# Nanobody mutations against a DUF1508 domain-containing protein

A glutamate stands out on one loop of the target, a DUF1508 domain-containing protein from Flavobacteriaceae, where it directly precedes three hydrophobic residues. The binder is a 124-residue nanobody. No variant here has been made or tested; both structures and outcomes are computed.

Target sequence: MALFKIFVDKKGLYHFLLKSDSKHIVFISVGFSTKTNCLKHIQTVKRNSVNDQAYSRLKSNYGNPYFKFRKIRTDETIGISELFLNRSVMERKIQEIKQSAVHAHIDKLTYTI

Starting nanobody: EVQLVESGGGVVQPGGSLRLSCAASGFTISIFLLYWYRQAAGIERELIASITSDGETEYVDSVKGRFTISRDNSENTMYLQMNSLRAEDTGLYYCTAGPGQLYLKGLGDGDDYWGQGTLVTVSS

Computed backbone of the complex, before any changes:
Amino acid sequence: MALFKIFVDKKGLYHFLLKSDSKHIVFISVGFSTKTNCLKHIQTVKRNSVNDQAYSRLKSNYGNPYFKFRKIRTDETIGISELFLNRSVMERKIQEIKQSAVHAHIDKLTYTI
Amino acid sequence: EVQLVESGGGVVQPGGSLRLSCAASGFTISIFLLYWYRQAAGIERELIASITSDGETEYVDSVKGRFTISRDNSENTMYLQMNSLRAEDTGLYYCTAGPGQLYLKGLGDGDDYWGQGTLVTVSS
Repeated sequence: MALFKIFVDKKGLYHFLLKSDSKHIVFISVGFSTKTNCLKHIQTVKRNSVNDQAYSRLKSNYGNPYFKFRKIRTDETIGISELFLNRSVMERKIQEIKQSAVHAHIDKLTYTI
Repeated sequence: EVQLVESGGGVVQPGGSLRLSCAASGFTISIFLLYWYRQAAGIERELIASITSDGETEYVDSVKGRFTISRDNSENTMYLQMNSLRAEDTGLYYCTAGPGQLYLKGLGDGDDYWGQGTLVTVSS
């Protein structure tokens, strides 16, 4: 099953990450000043994960596809995915998230990196 | 300062081996996906290998069976073992933690950070 985890960066900001069923990180959030706001945004991702409009498909400066997860109404970036080998791999991962993120477990322990 | 620094390149004969290192500072690699790219002269950088936080690996077809990506979280370092080297493997090799690294540095979408790379030359 997919899993959300929370960590704190060296600047003291809270991030969440999503691990897929294959147990690697697919998506890392922007930083939030409080854990409460970080948890609120996990819920936003879970609720909106089925909506294709939340996924902004991009290519890195070096040509590899990735996506941003955004708030649809504001276009605010919530997080950013891993780099994928090609678009087909990225789209398959997006479908996996659409099927699993709503019910993903939230590990509320805070990890320090 | 958040950095990834490449080392271990050199000149080698076809069929030879090299081991590249990618040392991280300013952050801990343990949760990050890590990537090796290479750039031959006149060609865009290409992703050649990746490794997940749990150690799962992916490779482009041209290096499968010859290159092995690995990570040592206790040394905060990623490696690329390159065997059976060919002339087409010549190029500048770069490592990165990809877009997630940029958010930790406070950089936006249009901001890329690449190290100096490490040069691999395969010549007879």

Numbering runs sequentially along each chain, with no antibody scheme. Each variant is compared with the template, the best design so far. Mutated residues belong to the binder, and the residues they contact belong to the target.

1. Is Lys105 to Leu, in CDR3, likely to hurt the interaction? No, it is predicted to help, and this variant becomes the template. The starting nanobody cannot be placed reliably on the target, and Leu105 makes no consistent contact, so the contacts leave the gain unexplained.

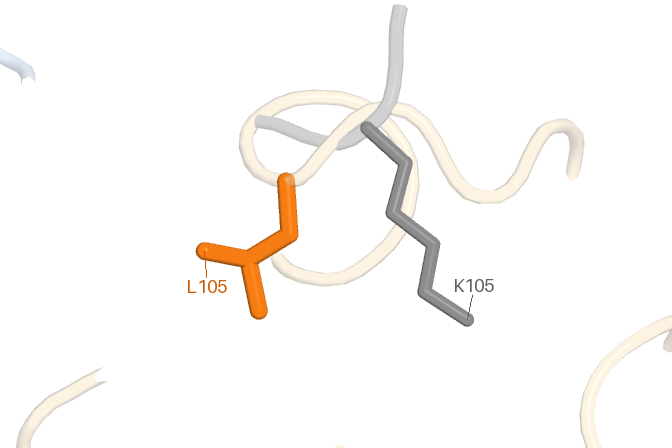
Lys105 to Leu, with the old side chain gray and the new one orange; target residues, blue in close-ups, are too distant to appear here. Here and below, any dashes link polar atoms that lie close in one sampled model; the text follows the consensus of the predictions, so the two can differ.

2. Would Ile31 to Gly, in CDR1, make binding worse or better? Far worse, by prediction. Ile31 rests against the target's Phe7 and Ile113, whereas the glycine variant has no dependable binding mode. Removing the side chain may cost packing or loosen the loop.

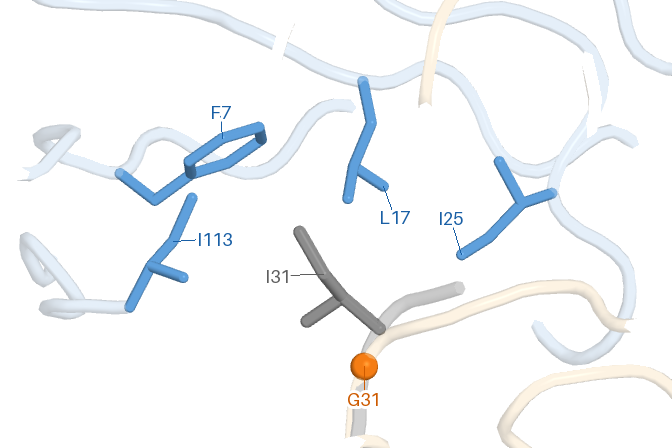
Ile31 to Gly, with target Phe7, Leu17, Ile25 and Ile113.

3. Suppose the mutation is Ile31 to Leu. Is the binder poorer? No, it is predicted to be about as good. Leucine keeps the hydrophobic contact with Phe7 and loses Ile113, apparently at little cost. The template keeps Ile31.

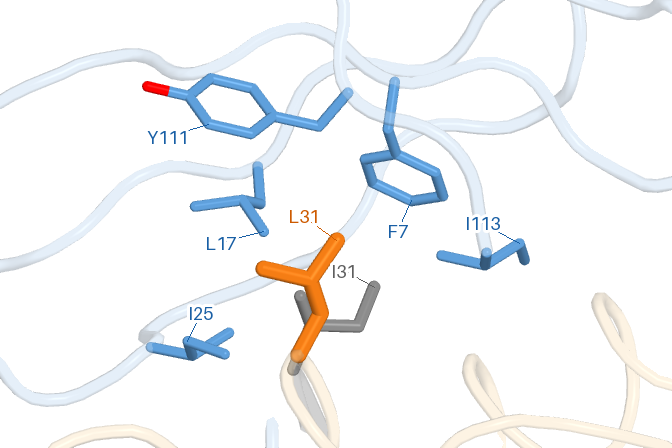
Ile31 to Leu, with target Phe7, Ile25 and Ile113.

4. Is complex formation favored or disfavored by Ile31 to Asp? Neither; the prediction hardly moves, and Ile31 stays. Aspartate only grazes Lys19 and Ile25. Binder Pro99 gains contact with Glu82, while binder Asp54 loses its salt bridge to Lys19. Since leucine and aspartate both serve, having a side chain here may matter more than its hydrophobicity.

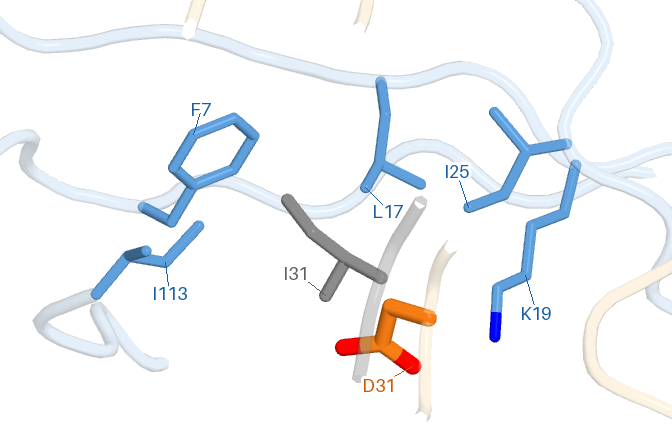
Ile31 to Asp, with target Phe7, Lys19 and Ile25.

5. Is Gly100 to Leu, in CDR3, likely to hurt? Yes, predicted binding weakens, so Gly100 stays. Glycine brushes the target's strand at Ile80 and Ser81, and with leucine the nanobody's placement becomes uncertain. There may be too little room for a bulky side chain.

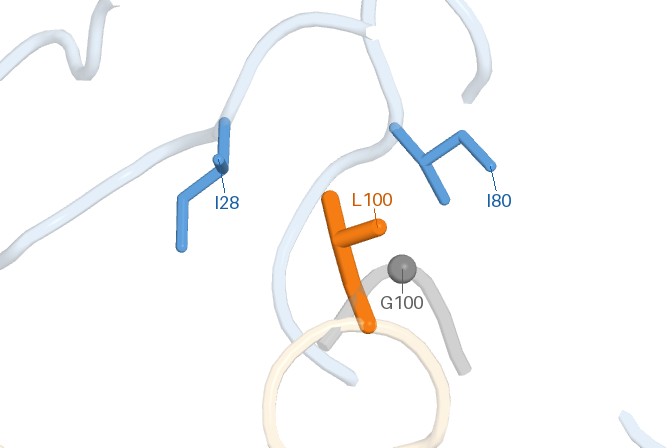
Gly100 to Leu, with target Ile28 and Ile80.

6. Would Asp54 to Glu, in CDR2, make binding worse or better? Neither is expected, and Asp54 stays. Both acids form a salt bridge with Lys19 and lie against Lys23, so the extra length seems unimportant. Binder Ile31 loses touch with Ile113.

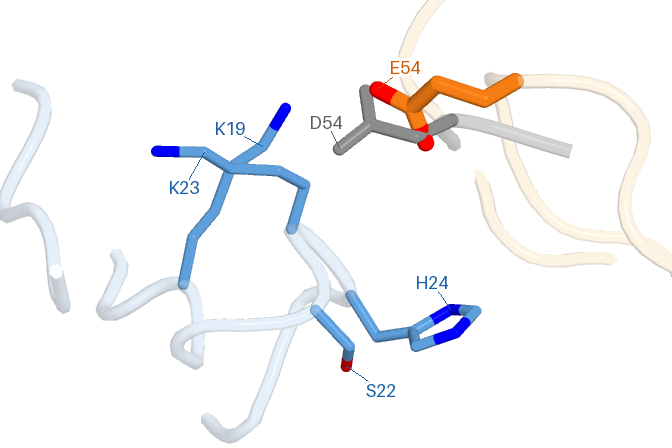
Asp54 to Glu, with target Lys19, Lys23 and His24.

7. Suppose CDR1 carries Tyr35 to Arg. Is the binder poorer? Yes, it is predicted to be far poorer. Tyr35 lies against Leu83 and hydrogen-bonds to its backbone, while arginine yields no reliable complex. A flexible, charged chain probably cannot replace a ring that both covers leucine and positions a hydroxyl.

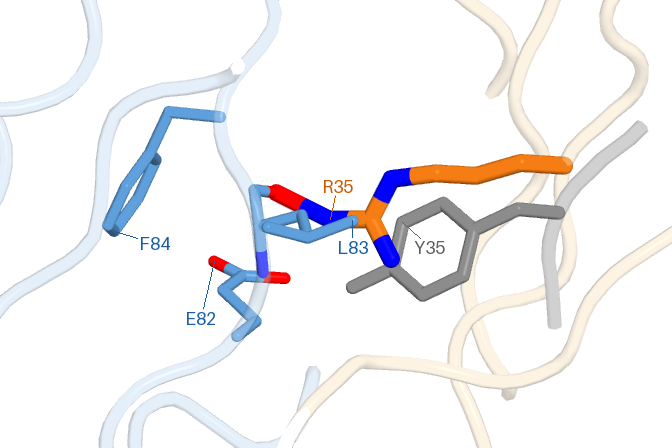
Tyr35 to Arg, with target Glu82, Leu83 and Phe84.

8. Is complex formation favored or disfavored by Gln101 to Trp, in CDR3? Favored, by prediction, and Trp101 enters the template. Glutamine contacts only Ile28. Tryptophan spreads across Ile25, Phe27, Ile28, Ser81 and Glu82 and hydrogen-bonds to the backbone of Ile80 and Ser81. Binder Ile31 and Leu104 also gain hydrophobic contacts. These gains seem to outweigh losses that include binder Asp54's salt bridge.

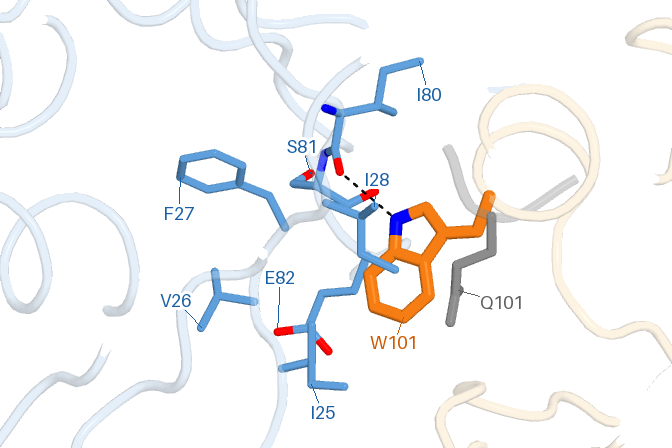
Gln101 to Trp, with target Ile25, Phe27, Ile28, Ile80 and Ser81.

9. Is Leu33 to Arg, in CDR1, likely to hurt? No, it is predicted to help greatly, and Arg33 is carried forward. Leucine lies against Glu82 without answering its charge. Arginine keeps that contact and adds a salt bridge, the likely source of the gain. Binder Pro99 also reaches Tyr66, and Trp101 settles against Ile80.

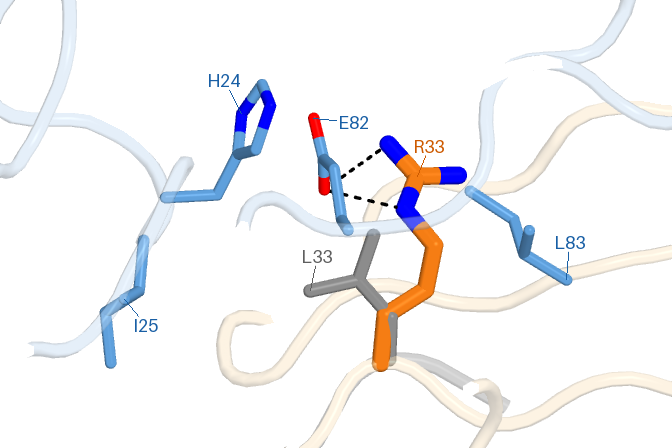
Leu33 to Arg, with target Ile25, Glu82 and Leu83.

10. Would Leu104 to Gln, in CDR3, make binding worse or better? Worse, as modelled, so Leu104 stays. Leucine sits among Ile28, Val30 and Ile80. Glutamine still touches the last two and hydrogen-bonds to the backbone of Ile28 and Ser29, but those bonds may not repay burying an amide in a hydrophobic patch.

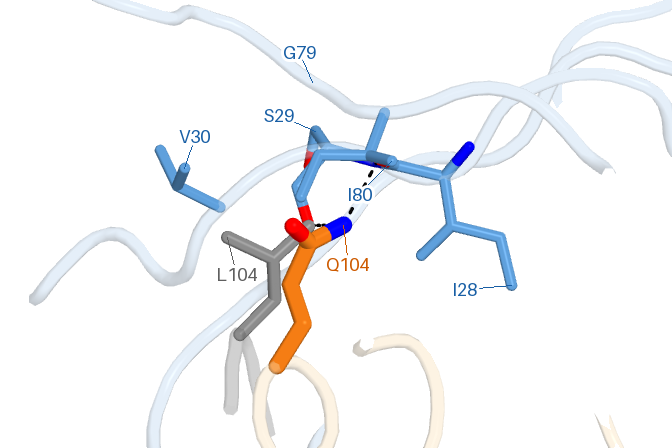
Leu104 to Gln, with target Ile28, Ser29, Val30 and Ile80.

11. Suppose Phe32 to Leu in CDR1 joins Gly98 to His and Trp101 to Gln in CDR3. Is the binder poorer? No, it is predicted to be better, and all three enter the template. Where glycine barely reaches Leu83, His98 contacts Tyr66 and Leu83 and hydrogen-bonds to Ser81's backbone. Gln101 gives up much of tryptophan's packing but keeps the backbone bonds. Leu32 skims Ile28, whereas Phe32 has no lasting contact, and binder Asp112 gains a hydrogen bond to Asn61. No single mutation can be credited.

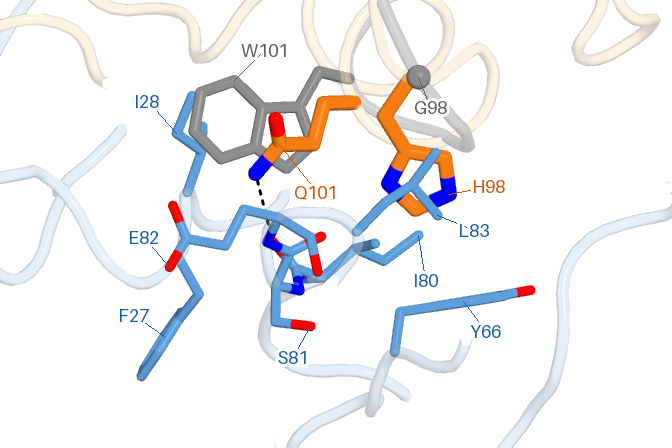
Trp101 to Gln and Gly98 to His, with target Tyr66, Ile80, Ser81 and Leu83.

12. Is complex formation favored or disfavored by Gln101 to Leu? Strongly disfavored, by prediction. Leucine touches Ile28 and Ile80, but its side chain cannot make glutamine's hydrogen bonds to the Ile80 and Ser81 backbone. As the only mutation, it suggests that those bonds matter more than hydrophobic contact alone.

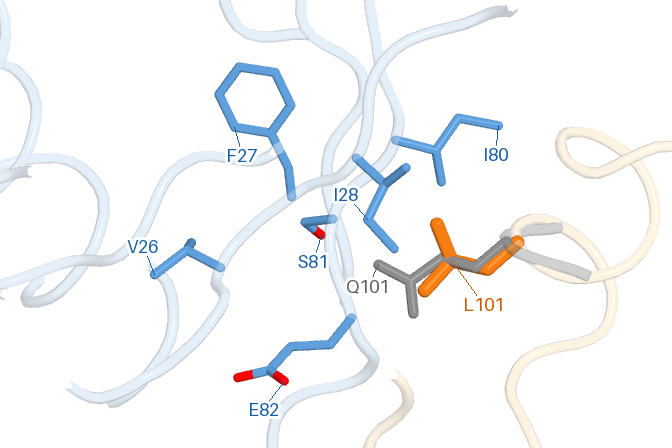
Gln101 to Leu, with target Ile28, Ile80 and Ser81.

13. Are Ile31 to Pro, Leu32 to Ile and Gln101 to Trp together likely to hurt? Yes, predicted binding falls sharply. Pro31 gains a backbone hydrogen bond with Ile25 but loses Phe7, Ile28 and Ile113. Ile32 has no consistent partner, and binder His98 loses Tyr66. Trp101 again packs broadly and bonds to the target's backbone, so the CDR1 mutations may be responsible, though none is isolated.

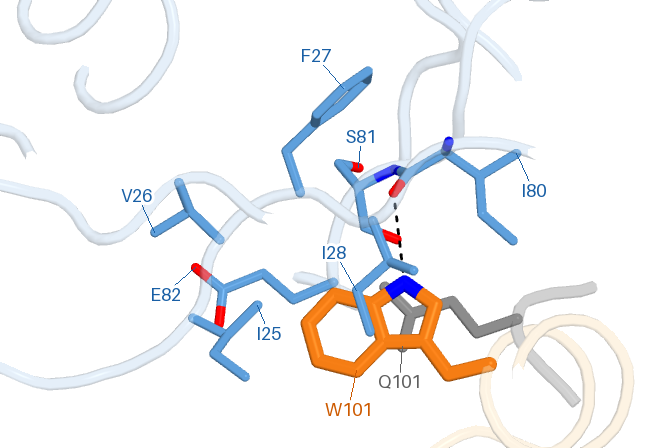
Gln101 to Trp, with target Ile25, Val26, Phe27, Ile80 and Ser81.

14. Would Tyr35 to Phe, Gln101 to His and Leu104 to Phe make binding worse or better? Far worse, as computed. Phe35 still touches Leu83 but lacks the hydroxyl that bonds to its backbone. His101 keeps glutamine's backbone bonds, and Phe104 reaches further, to His15, Ile28 and Ser29. Binder framework residue Leu47 loses Asn64 and Leu85. The missing hydroxyl and a shifted fit are both plausible causes.

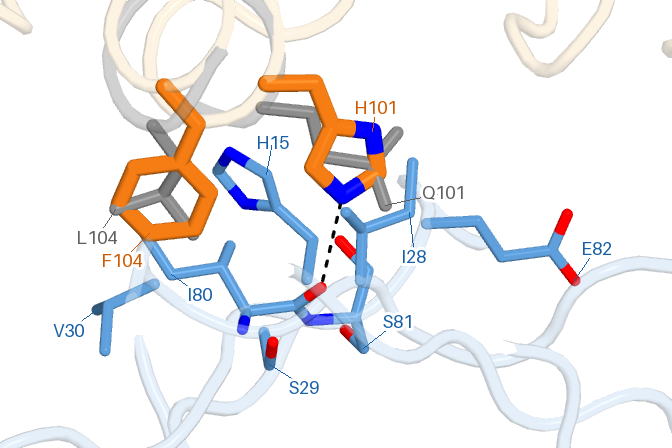
Leu104 to Phe and Gln101 to His, with target His15, Ile28, Val30 and Ile80.

15. Suppose Ser53 to Gly in CDR2 joins Gln101 to Ile and Gly106 to Ala in CDR3. Is the binder poorer? Yes, far poorer in the prediction. Gly53 loses serine's faint contact with Ile25, and Ala106 meets Lys11 more firmly than glycine. Ile101 only grazes its neighbors and loses the backbone bonds. That loss echoes variant 12, although the other mutations may contribute.

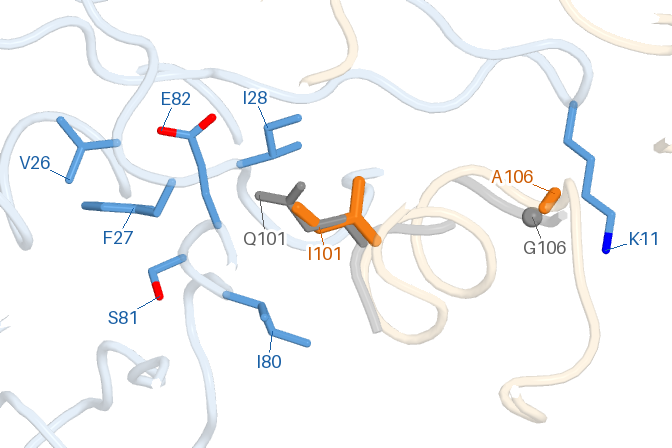
Gln101 to Ile and Gly106 to Ala, with target Lys11, Ile28, Ile80 and Ser81.

16. Is complex formation favored or disfavored by Ile31 to Leu, Thr52 to Ser and Gln101 to Phe? Strongly disfavored, as modelled. Leu31 loses Phe7 and Ile28, while Ser52, in CDR2, keeps His24 and adds a hydrogen bond to it. Phe101 packs more widely than glutamine, but both it and binder His98 now lack bonds to the target's backbone. That is a likely cause, though the effects cannot be separated.

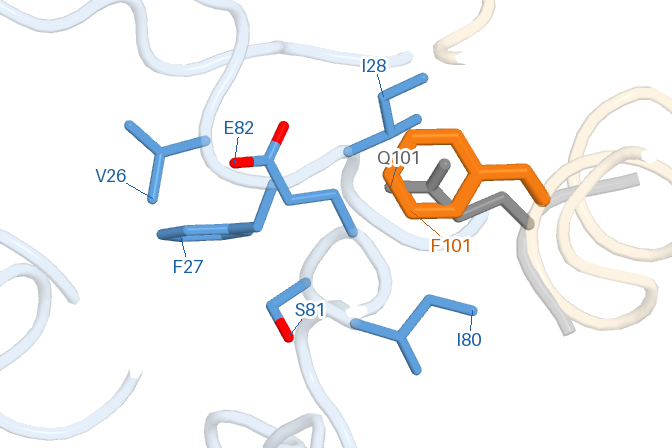
Gln101 to Phe, with target Ile28, Ile80, Ser81 and Glu82.

17. Is Arg33 to Phe likely to hurt? Yes, a large loss is predicted. Phenylalanine touches Ile25 and Glu82 but cannot form arginine's salt bridge, and binder His98 loses its bond to Ser81. With leucine also far behind arginine, charge pairing appears to be what counts here.

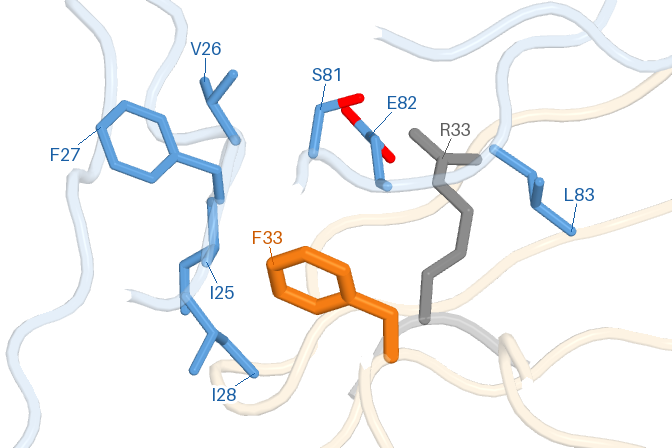
Arg33 to Phe, with target Ile25, Ser81, Glu82 and Leu83.

Variant 11 ranks best overall, with far better predicted binding than the start and a confidently modelled interface. It carries Phe32 to Leu, Leu33 to Arg, Gly98 to His and Lys105 to Leu.

Final nanobody: EVQLVESGGGVVQPGGSLRLSCAASGFTISILRLYWYRQAAGIERELIASITSDGETEYVDSVKGRFTISRDNSENTMYLQMNSLRAEDTGLYYCTAHPGQLYLLGLGDGDDYWGQGTLVTVSS

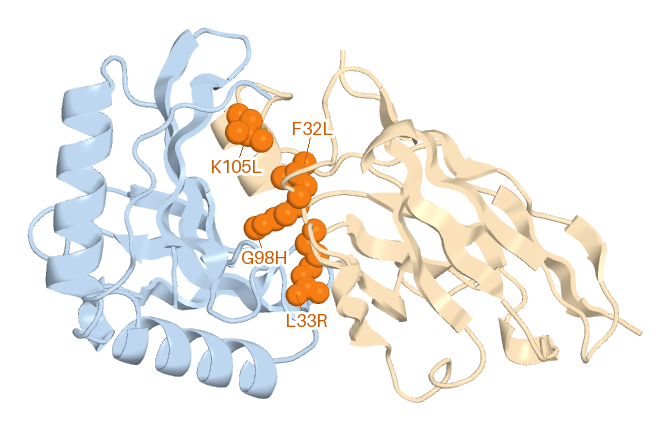
The final complex, with the target pale blue, the binder pale orange and side chains that differ from the start as orange spheres.

The predictions favor a binder that grips the target from Ile80 to Leu83 with well-placed polar groups. Binder Arg33 pairs with Glu82, while Tyr35, His98 and Gln101 hydrogen-bond to that stretch's backbone. Hydrophobic binder residues surround this core: Leu104 on Val30 and Ile80, Leu105 on Phe7 and His15 in the final complex, and Ile31 on Phe7, Ile25, Ile28 and Ile113. In an early template, position 31 tolerates leucine or aspartate, and position 54 either acid. The predictions disfavor glycine at 31, a hydrophobic residue at 33, arginine at 35, leucine's bulk at 100, glutamine at 104 and a side chain at 101 that cannot hydrogen-bond.